# Substitutions in a minibinder against a ClpS core domain protein

The target was the adaptor protein ClpS core domain-containing protein from Bacteroidota.

Target sequence: MSTQEKVLEEVLVEELTSLNNEIILYNDELNTFDHVINTLIKVCSHTAEQAEQCSLIVHYNGKCTVKTGEYKELKPQCTQLLEAGLSAEIV

Starting binder sequence: GELSKEEKERRIQELKKAVKEKFAELNKQVKKMREKDDGEHKRLFNVMERNLDEAEKRFDKAVEKKDEKGIKDAVQQYLDAKRWFLEFKAGQ

Co-folded model of the target and the binder:
């Protein structure tokens, strides 16, 4: 009971008050949908549906925020995305 | 303490209701935009609606089982889905 209350409060407070860094993935013409999707699942822990949704947004809009969080947690993920040949950055 | 047991239980009910209302509102906005889209982004809306449905089912199950990690995961999935919907909408 108290554990559930704490989790619900933390989630609602985080949405309202947190300033998070973001990993932004940019569209490029060198990588297939399958490569992008598989990389997002592996590196950013997306479900298949999340990775597909994000890849389609990158396709249609040119970019998508693929992960949010603290810089120290995002840095290794962003490095791995770059090492996989994707165009990504932390903001 | 700060709150009685009854006040804490009422607050928990209010918090659960607030989260479910967020799911419902986002679902409504996604469906409204899909209708306006006239089938142009069919694949994206299909996966978007599936992702939202999955997140809500995870939330309901986690709340029922009092699964702290499951609740956090489900709400994070909702927040990601909301960000992606708003990002797509802003690019259109």
């Amino acid at each position: 009971m108290s554990t559930q209350e704490k989790v619900l409060e933390e989630v609602l407070v985080e949405e309202l008050t947190s300033l998070n860094n973001e990993i932004i993935l940019y569209n490029d013409e060198l990588n297939t949908f399958d490569h992008v999707i598989n990389t997002l699942i592996k590196v950013c822990s997306h479900t298949a549906e999340q990775a597909e949704q994000c890849s389609l947004i990158v396709h249609y809009n040119g970019k998508c925020t693929v992960k949010t969080g603290e810089y120290k947690e995002l840095k290794p993920q962003c490095t791995q995305l770059l090492e996989a040949g994707l165009s990504a950055e932390i903001v | 303490g700060e709150l009685s047991k009854e006040e804490k239980e009422r607050r928990i009910q209010e918090l659960k209701k607030a989260v479910k209302e967020k799911f419902a509102e986002l679902n409504k906005q996604v469906k409204k935009m899909r209708e306006k889209d006239d089938g142009e982004h069919k694949r994206l809306f299909n996966v978007m609606e599936r992702n939202l449905d999955e997140a809500e089912k995870r939330f309901d199950k986690a709340v029922e089982k009092k699964d702290e990690k499951g609740i956090k995961d489900a709400v994070q999935q909702y927040l990601d889905a909301k960000r992606w919907f708003l990002e797509f909408k802003a690019g259109q």

All structures and binding outcomes described here were predicted by computation, and none was measured experimentally.

## E to Y at position 9, R to L at 43, R to K at 83

In the starting binder, R43 on helix 2 formed a salt bridge with target E52 and lay against L56. Binder R83 on helix 3 touched target T68, while binder E9 had no stable partner. Predicted affinity fell sharply, and the starting design remained the baseline.

The new K83 reached target E22 and T65, but Y9 found no partner and L43 only grazed target L56. Losing the charge pair with E52 was a plausible cost, although no substitution was isolated.

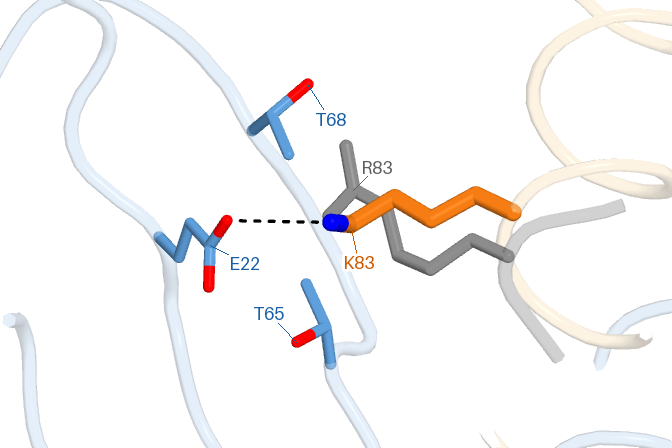
R to K at position 83 near target E22, T65 and T68, with the old side chain gray, the new one orange and target residues blue. Only one of the repeated predictions is pictured each time, with dashes for its possible hydrogen bonds; the text goes by what most predictions agree on, which may be fewer bonds.

## R to A at position 10, K to E at 61, E to D at 68

Binder E68 rested against target T3 and V7, whereas R10 and K61 made no lasting contact. Predicted affinity was essentially unchanged, and the baseline was kept. The shorter D68 hydrogen-bonded to target T3 and the Q4 backbone, apparently an even trade for the V7 contact.

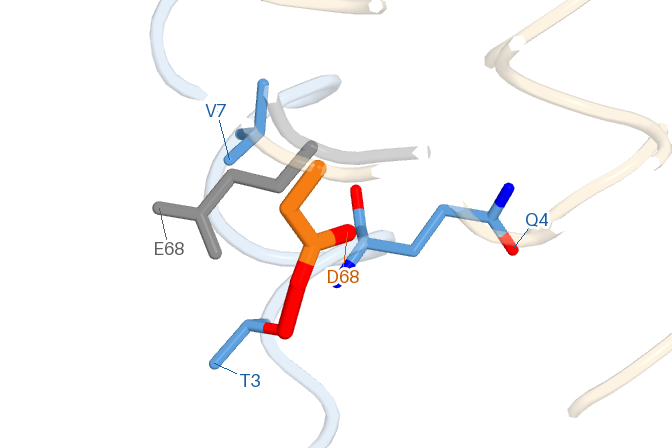
E to D at position 68, with target T3, Q4 and V7.

## I to K at position 12, R to K at 43, W to F at 84

Binder I12 touched target E5, and R43 paired with target E52. On helix 3, W84 sat among target H46, Q50, Q53, C54 and I57 and hydrogen-bonded to the T65 backbone. The modelled interaction got weaker, so the variant was dropped.

K12 lost contact and K43 lacked the salt bridge. F84, smaller and without an indole NH, reached target C64 but gave up H46, Q50 and the hydrogen bond. Any of these losses could have contributed.

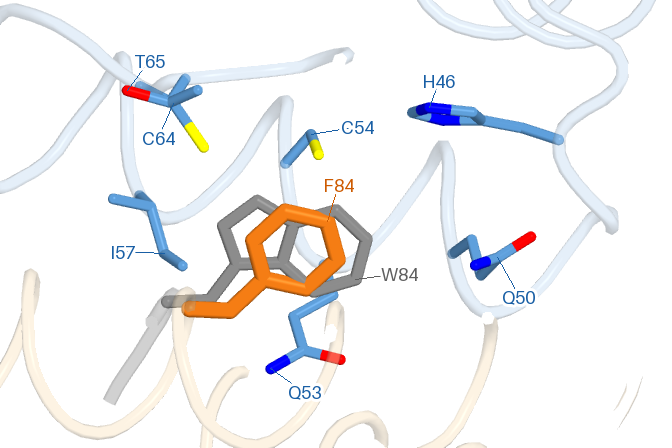
W to F at position 84, with target H46, Q50, Q53, C54, I57, C64 and T65.

## I to L at position 12, H to F at 41, K to R at 72

Binder I12 contacted target E5, the loop residue H41 met target Y60, and K72 lay against target V7. Predicted affinity rose, and this variant became the baseline.

Binder L12 now touched target Q4, F41 and R72 kept their predecessors' partners, and the binder's E40 backbone gained a hydrogen bond to target Y60. A less polar ring may have suited that tyrosine, but the substitutions were not separated.

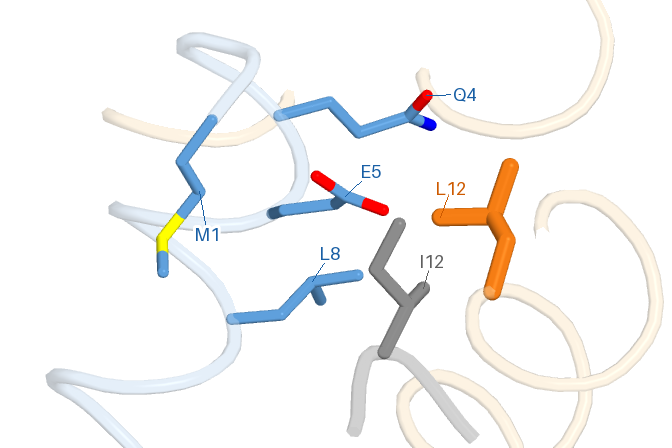
I to L at position 12, with target M1, Q4, E5 and L8.

## E to S at position 54, W to F at 84, E to D at 87

Binder E54 lay near the like charge of target E49. W84 covered the target patch around Q53, and E87 hydrogen-bonded to target N61 and T65. Predicted affinity was far lower, and the baseline stood.

No reliable bound arrangement emerged, so new contacts could not be assigned. Shrinking both side chains that bonded to T65 may have undermined the interface.

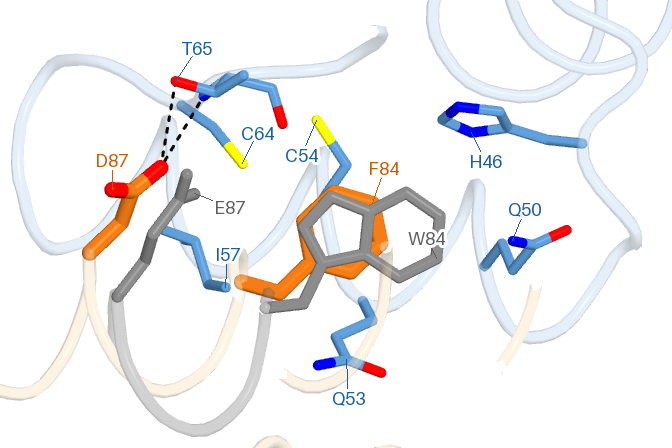
W to F at position 84 and E to D at 87, with target residues including Q53, I57 and T65.

## Q to R at position 77

Binder Q77 on helix 3 made only glancing contact with target Q50. With arginine there, the modelled interaction got stronger, and the substitution was carried forward.

R77 merely brushed target T47 and Q50, too little to explain the gain directly. The benefit may have been indirect, since binder N51 gained a hydrogen bond to the backbone of target E49 and binder E54 no longer sat close to that acid.

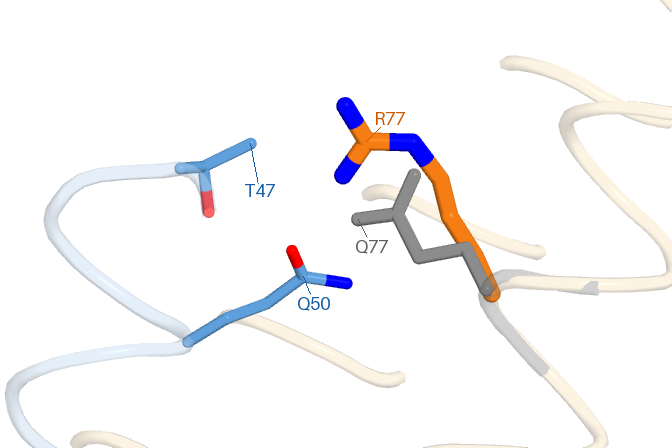
Q to R at position 77, with target T47 and Q50.

## L to V at position 12, E to Q at 54, L to K at 79

Binder L12 lay against target Q4 and E5, E54 now lacked a regular partner, and L79 grazed target E14. Predicted affinity stayed about level, and the variant was not adopted.

Q54 hydrogen-bonded to target E49, but V12 kept only target E5 and K79 made no lasting contact. Small gains and losses may have cancelled.

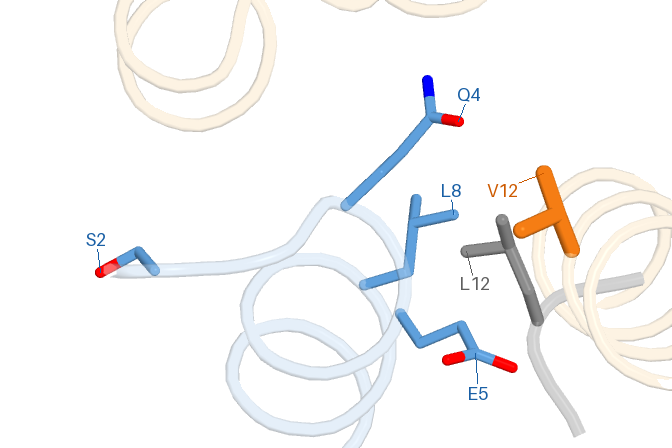
L to V at position 12, with target S2, Q4, E5 and L8.

## E to F at position 87

Binder E87 lay along a target strand at C64 and T65, hydrogen-bonding to both the backbone and side chain of T65. Its own backbone bonded to target N61. Predicted affinity fell, so glutamate was retained.

F87 touched target I24, K63, C64 and T65 but could not form the T65 hydrogen bonds, and binder W84 lost target I57. Broader packing apparently did not make up for these losses.

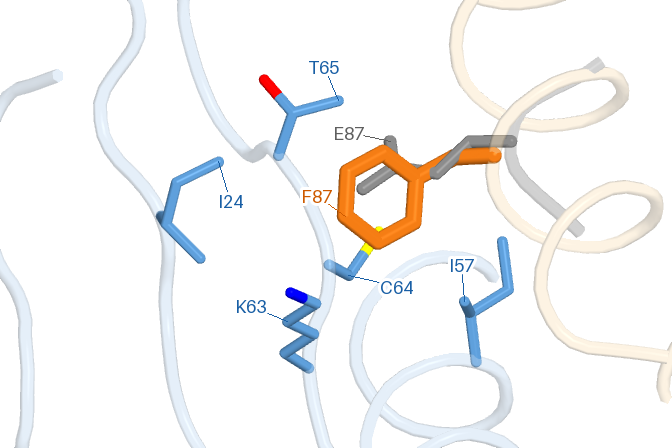
E to F at position 87, with target I24, I57, K63, C64 and T65.

## R to I at position 11, L to N at 15, R to H at 83, F to H at 88

On binder helix 1, R11 formed salt bridges with target E5 and E9, and L15 lay across target E5, L8 and E9. Binder R83 touched target T68, while F88 contacted target I57 and N61. The modelled interaction got much weaker, leaving the baseline in place.

I11 lost both salt bridges, N15 kept only target L8, and H88 scarcely reached target N61. A new hydrogen bond from H83 to target T65 probably could not offset damage at both ends of the interface.

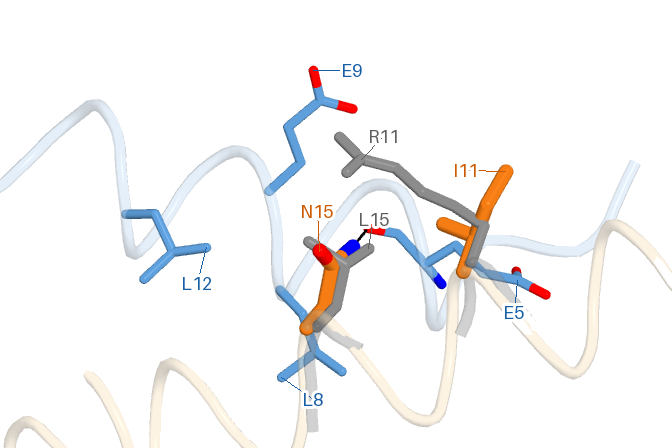
L to N at position 15 and R to I at 11, with target E5, L8, E9 and L12.

## V to A at position 47, Y to L at 78, E to L at 87, F to H at 88

Binder V47 touched target E49, E52 and Q53, and Y78 met target V11 and hydrogen-bonded to E15. Binder E87 and F88 engaged target T65 and I57, respectively. This variant had much lower predicted affinity and was set aside.

A47 lost target E49, L78 disengaged, L87 kept only its backbone bond to target N61, and H88 left target I57. The combined loss of packing and hydrogen bonds was the likely cause.

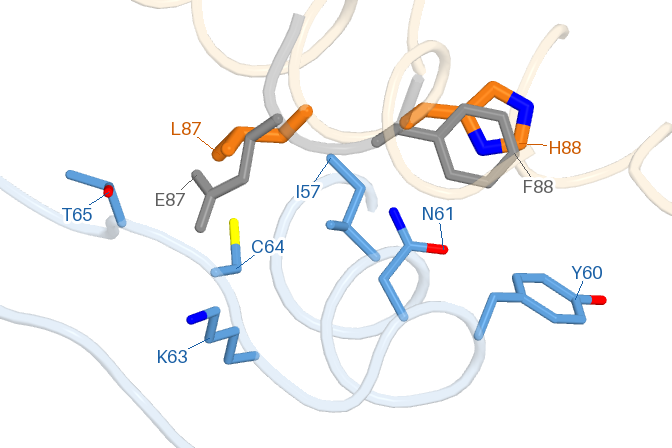
E to L at position 87 and F to H at 88, with target I57, Y60, N61, K63, C64 and T65.

## E to L at position 40, W to L at 84, F to Y at 88

The backbone of binder E40 bonded to target Y60, while W84 and F88 both leaned on target I57. Predicted affinity fell steeply, and none of the substitutions was kept.

The binder could not be placed on the target with confidence. Leucine's inability to match the broad ring and hydrogen bond of W84 was one possible explanation.

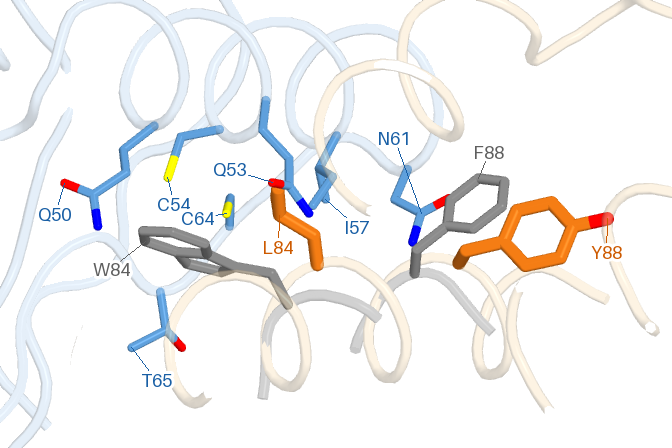
W to L at position 84 and F to Y at 88, overlaid on the earlier design's pose, with target residues including Q53, I57, N61 and T65.

## E to Q at position 54, E to D at 68, V to G at 75, L to K at 79

Binder E54 had no regular partner, E68 touched target T3, V75 rested on target V11, and L79 skimmed target E14. Predicted affinity was higher, and all four substitutions entered the baseline.

Q54 hydrogen-bonded to target E49, and D68 touched target T3 and V7. G75 nearly vacated target V11, while K79 settled against it and bonded to the backbone of target E10 and V13. Binder E87 lost its bond to the side chain of target T65 but kept the one to its backbone.

The other three substitutions had appeared without G75 in variants of unchanged predicted affinity. Glycine may therefore have made room for the lysine, although it was never tried alone.

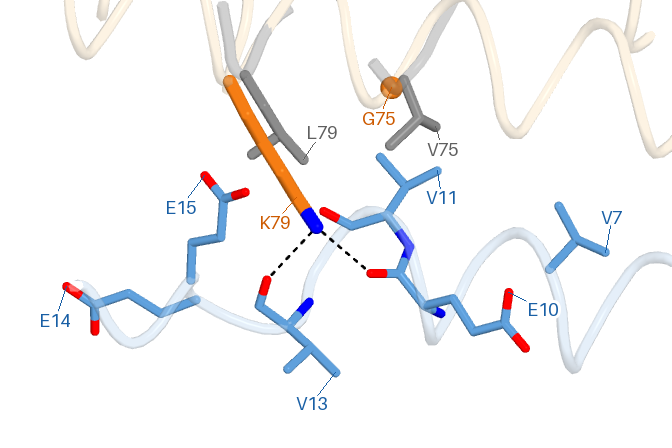
L to K at position 79 and V to G at 75, with target V7, E10, V11, V13, E14 and E15.

## D to S at position 68

Binder D68 sat against target T3 and V7. The modelled interaction was about as strong with serine, and aspartate stayed in the baseline. S68 only brushed target T3, Q4 and V7, suggesting that close contact here mattered little.

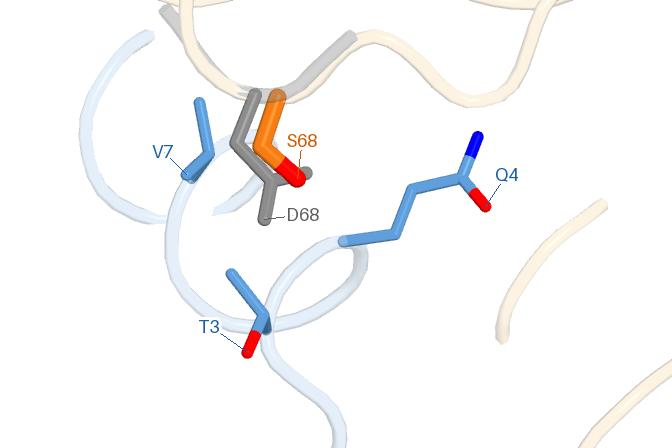
D to S at position 68, with target T3, Q4 and V7.

## R to I at position 11, A to I at 18, R to Y at 43, E to S at 87

Binder R11 paired with target E5 and E9, and R43 with target E52. Binder A18 touched target L12, and E87 bonded to the backbone of target T65. A large fall in predicted affinity followed, and the baseline was unchanged.

I11 and Y43 could not form the salt bridges, I18 made only faint contact, and S87 no longer reached T65. The polar losses probably acted together.

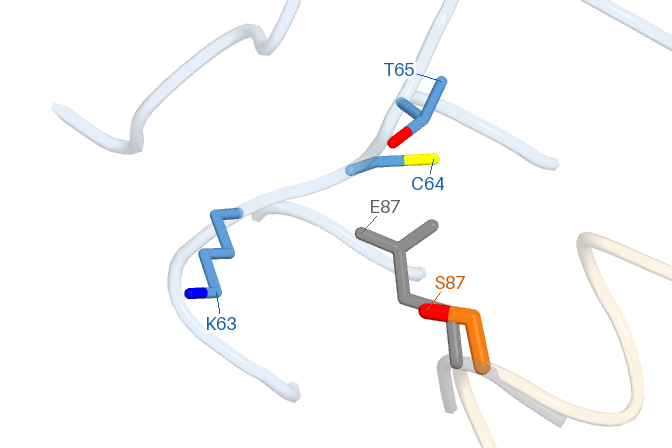
E to S at position 87, with target K63, C64 and T65.

## L to R at position 15, R to W at 72, F to S at 88

Binder L15 contacted target E5, L8 and E9, while R72 touched target V7 and formed a salt bridge with E10. Binder F88 met target I57 and N61. Predicted affinity was lower, and the variant was discarded.

R15 gained salt bridges to target E5 and E9, but binder R11 lost its own to E9. W72 gave up the E10 pairing, and S88 lost the backbone bond to N61. The new charge pairs seemingly did not repay these costs.

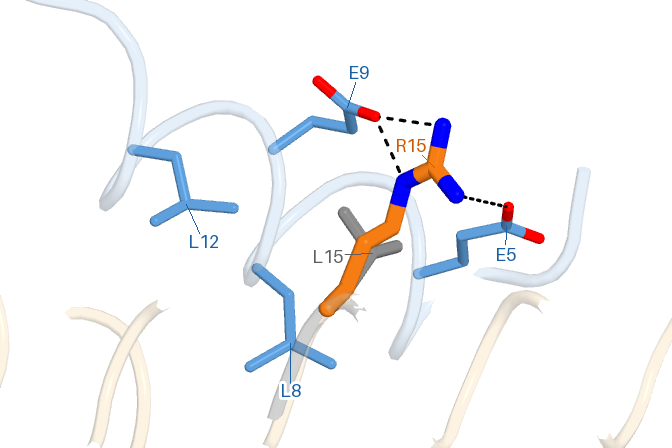
L to R at position 15, with target E5, L8, E9 and L12.

## E to N at position 87

Binder E87 lay against target C64 and T65 and bonded to the T65 backbone. With this single substitution the modelled interaction got weaker, so the baseline held.

N87 preserved only the bond from its own backbone to target N61. The shorter, neutral side chain was probably unable to engage the strand.

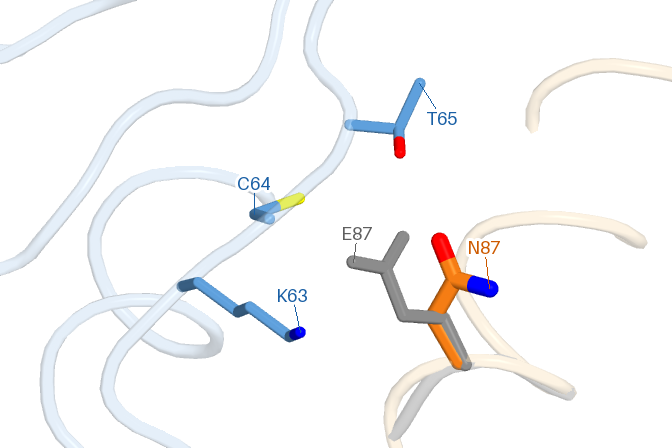
E to N at position 87, with target K63, C64 and T65.

## Final design and target preferences

The best design combined L12, F41, Q54, D68, R72, G75, R77 and K79. Its predicted affinity was far higher than that of the starting binder, and its interface was modelled with confidence.

Final binder sequence: GELSKEEKERRLQELKKAVKEKFAELNKQVKKMREKDDGEFKRLFNVMERNLDQAEKRFDKAVEKKDDKGIRDAGQRYKDAKRWFLEFKAGQ

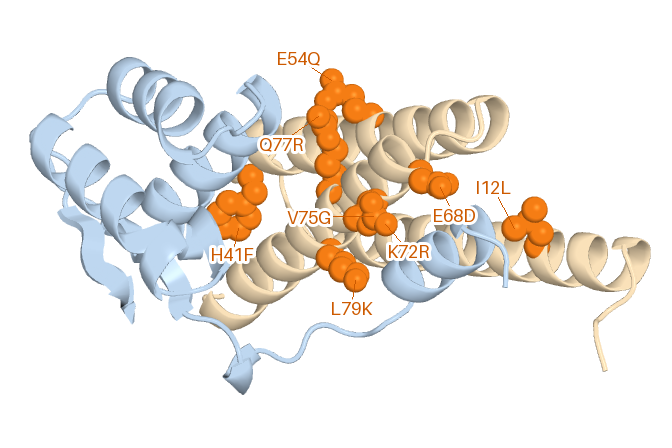
The final complex, with the target pale blue, the binder pale orange and side chains that differ from the start as orange spheres.

The predictions favored glutamate at binder position 87, reaching the target strand at T65. This preference was the best supported, because two single substitutions each lowered predicted affinity. Nearby, they favored tryptophan at 84 and phenylalanine at 88 against the surface around target I57, though these were replaced only in combinations.

Along the target's acidic helices, the favored designs carried arginines at binder positions 11, 43 and 72, paired with target E5 and E9, E52, and E10, respectively. Binder L15, F41, L44 and V47 supplied nonpolar packing. Arginine at 77 was the only substitution shown to raise predicted affinity alone, while glycine at 75 and lysine at 79 were favored as part of a group. Position 68 tolerated several polar residues.

The predictions argued against shortening E87 or making it nonpolar, shrinking W84, placing polar residues at 88, and exchanging the salt-bridging arginines for uncharged side chains.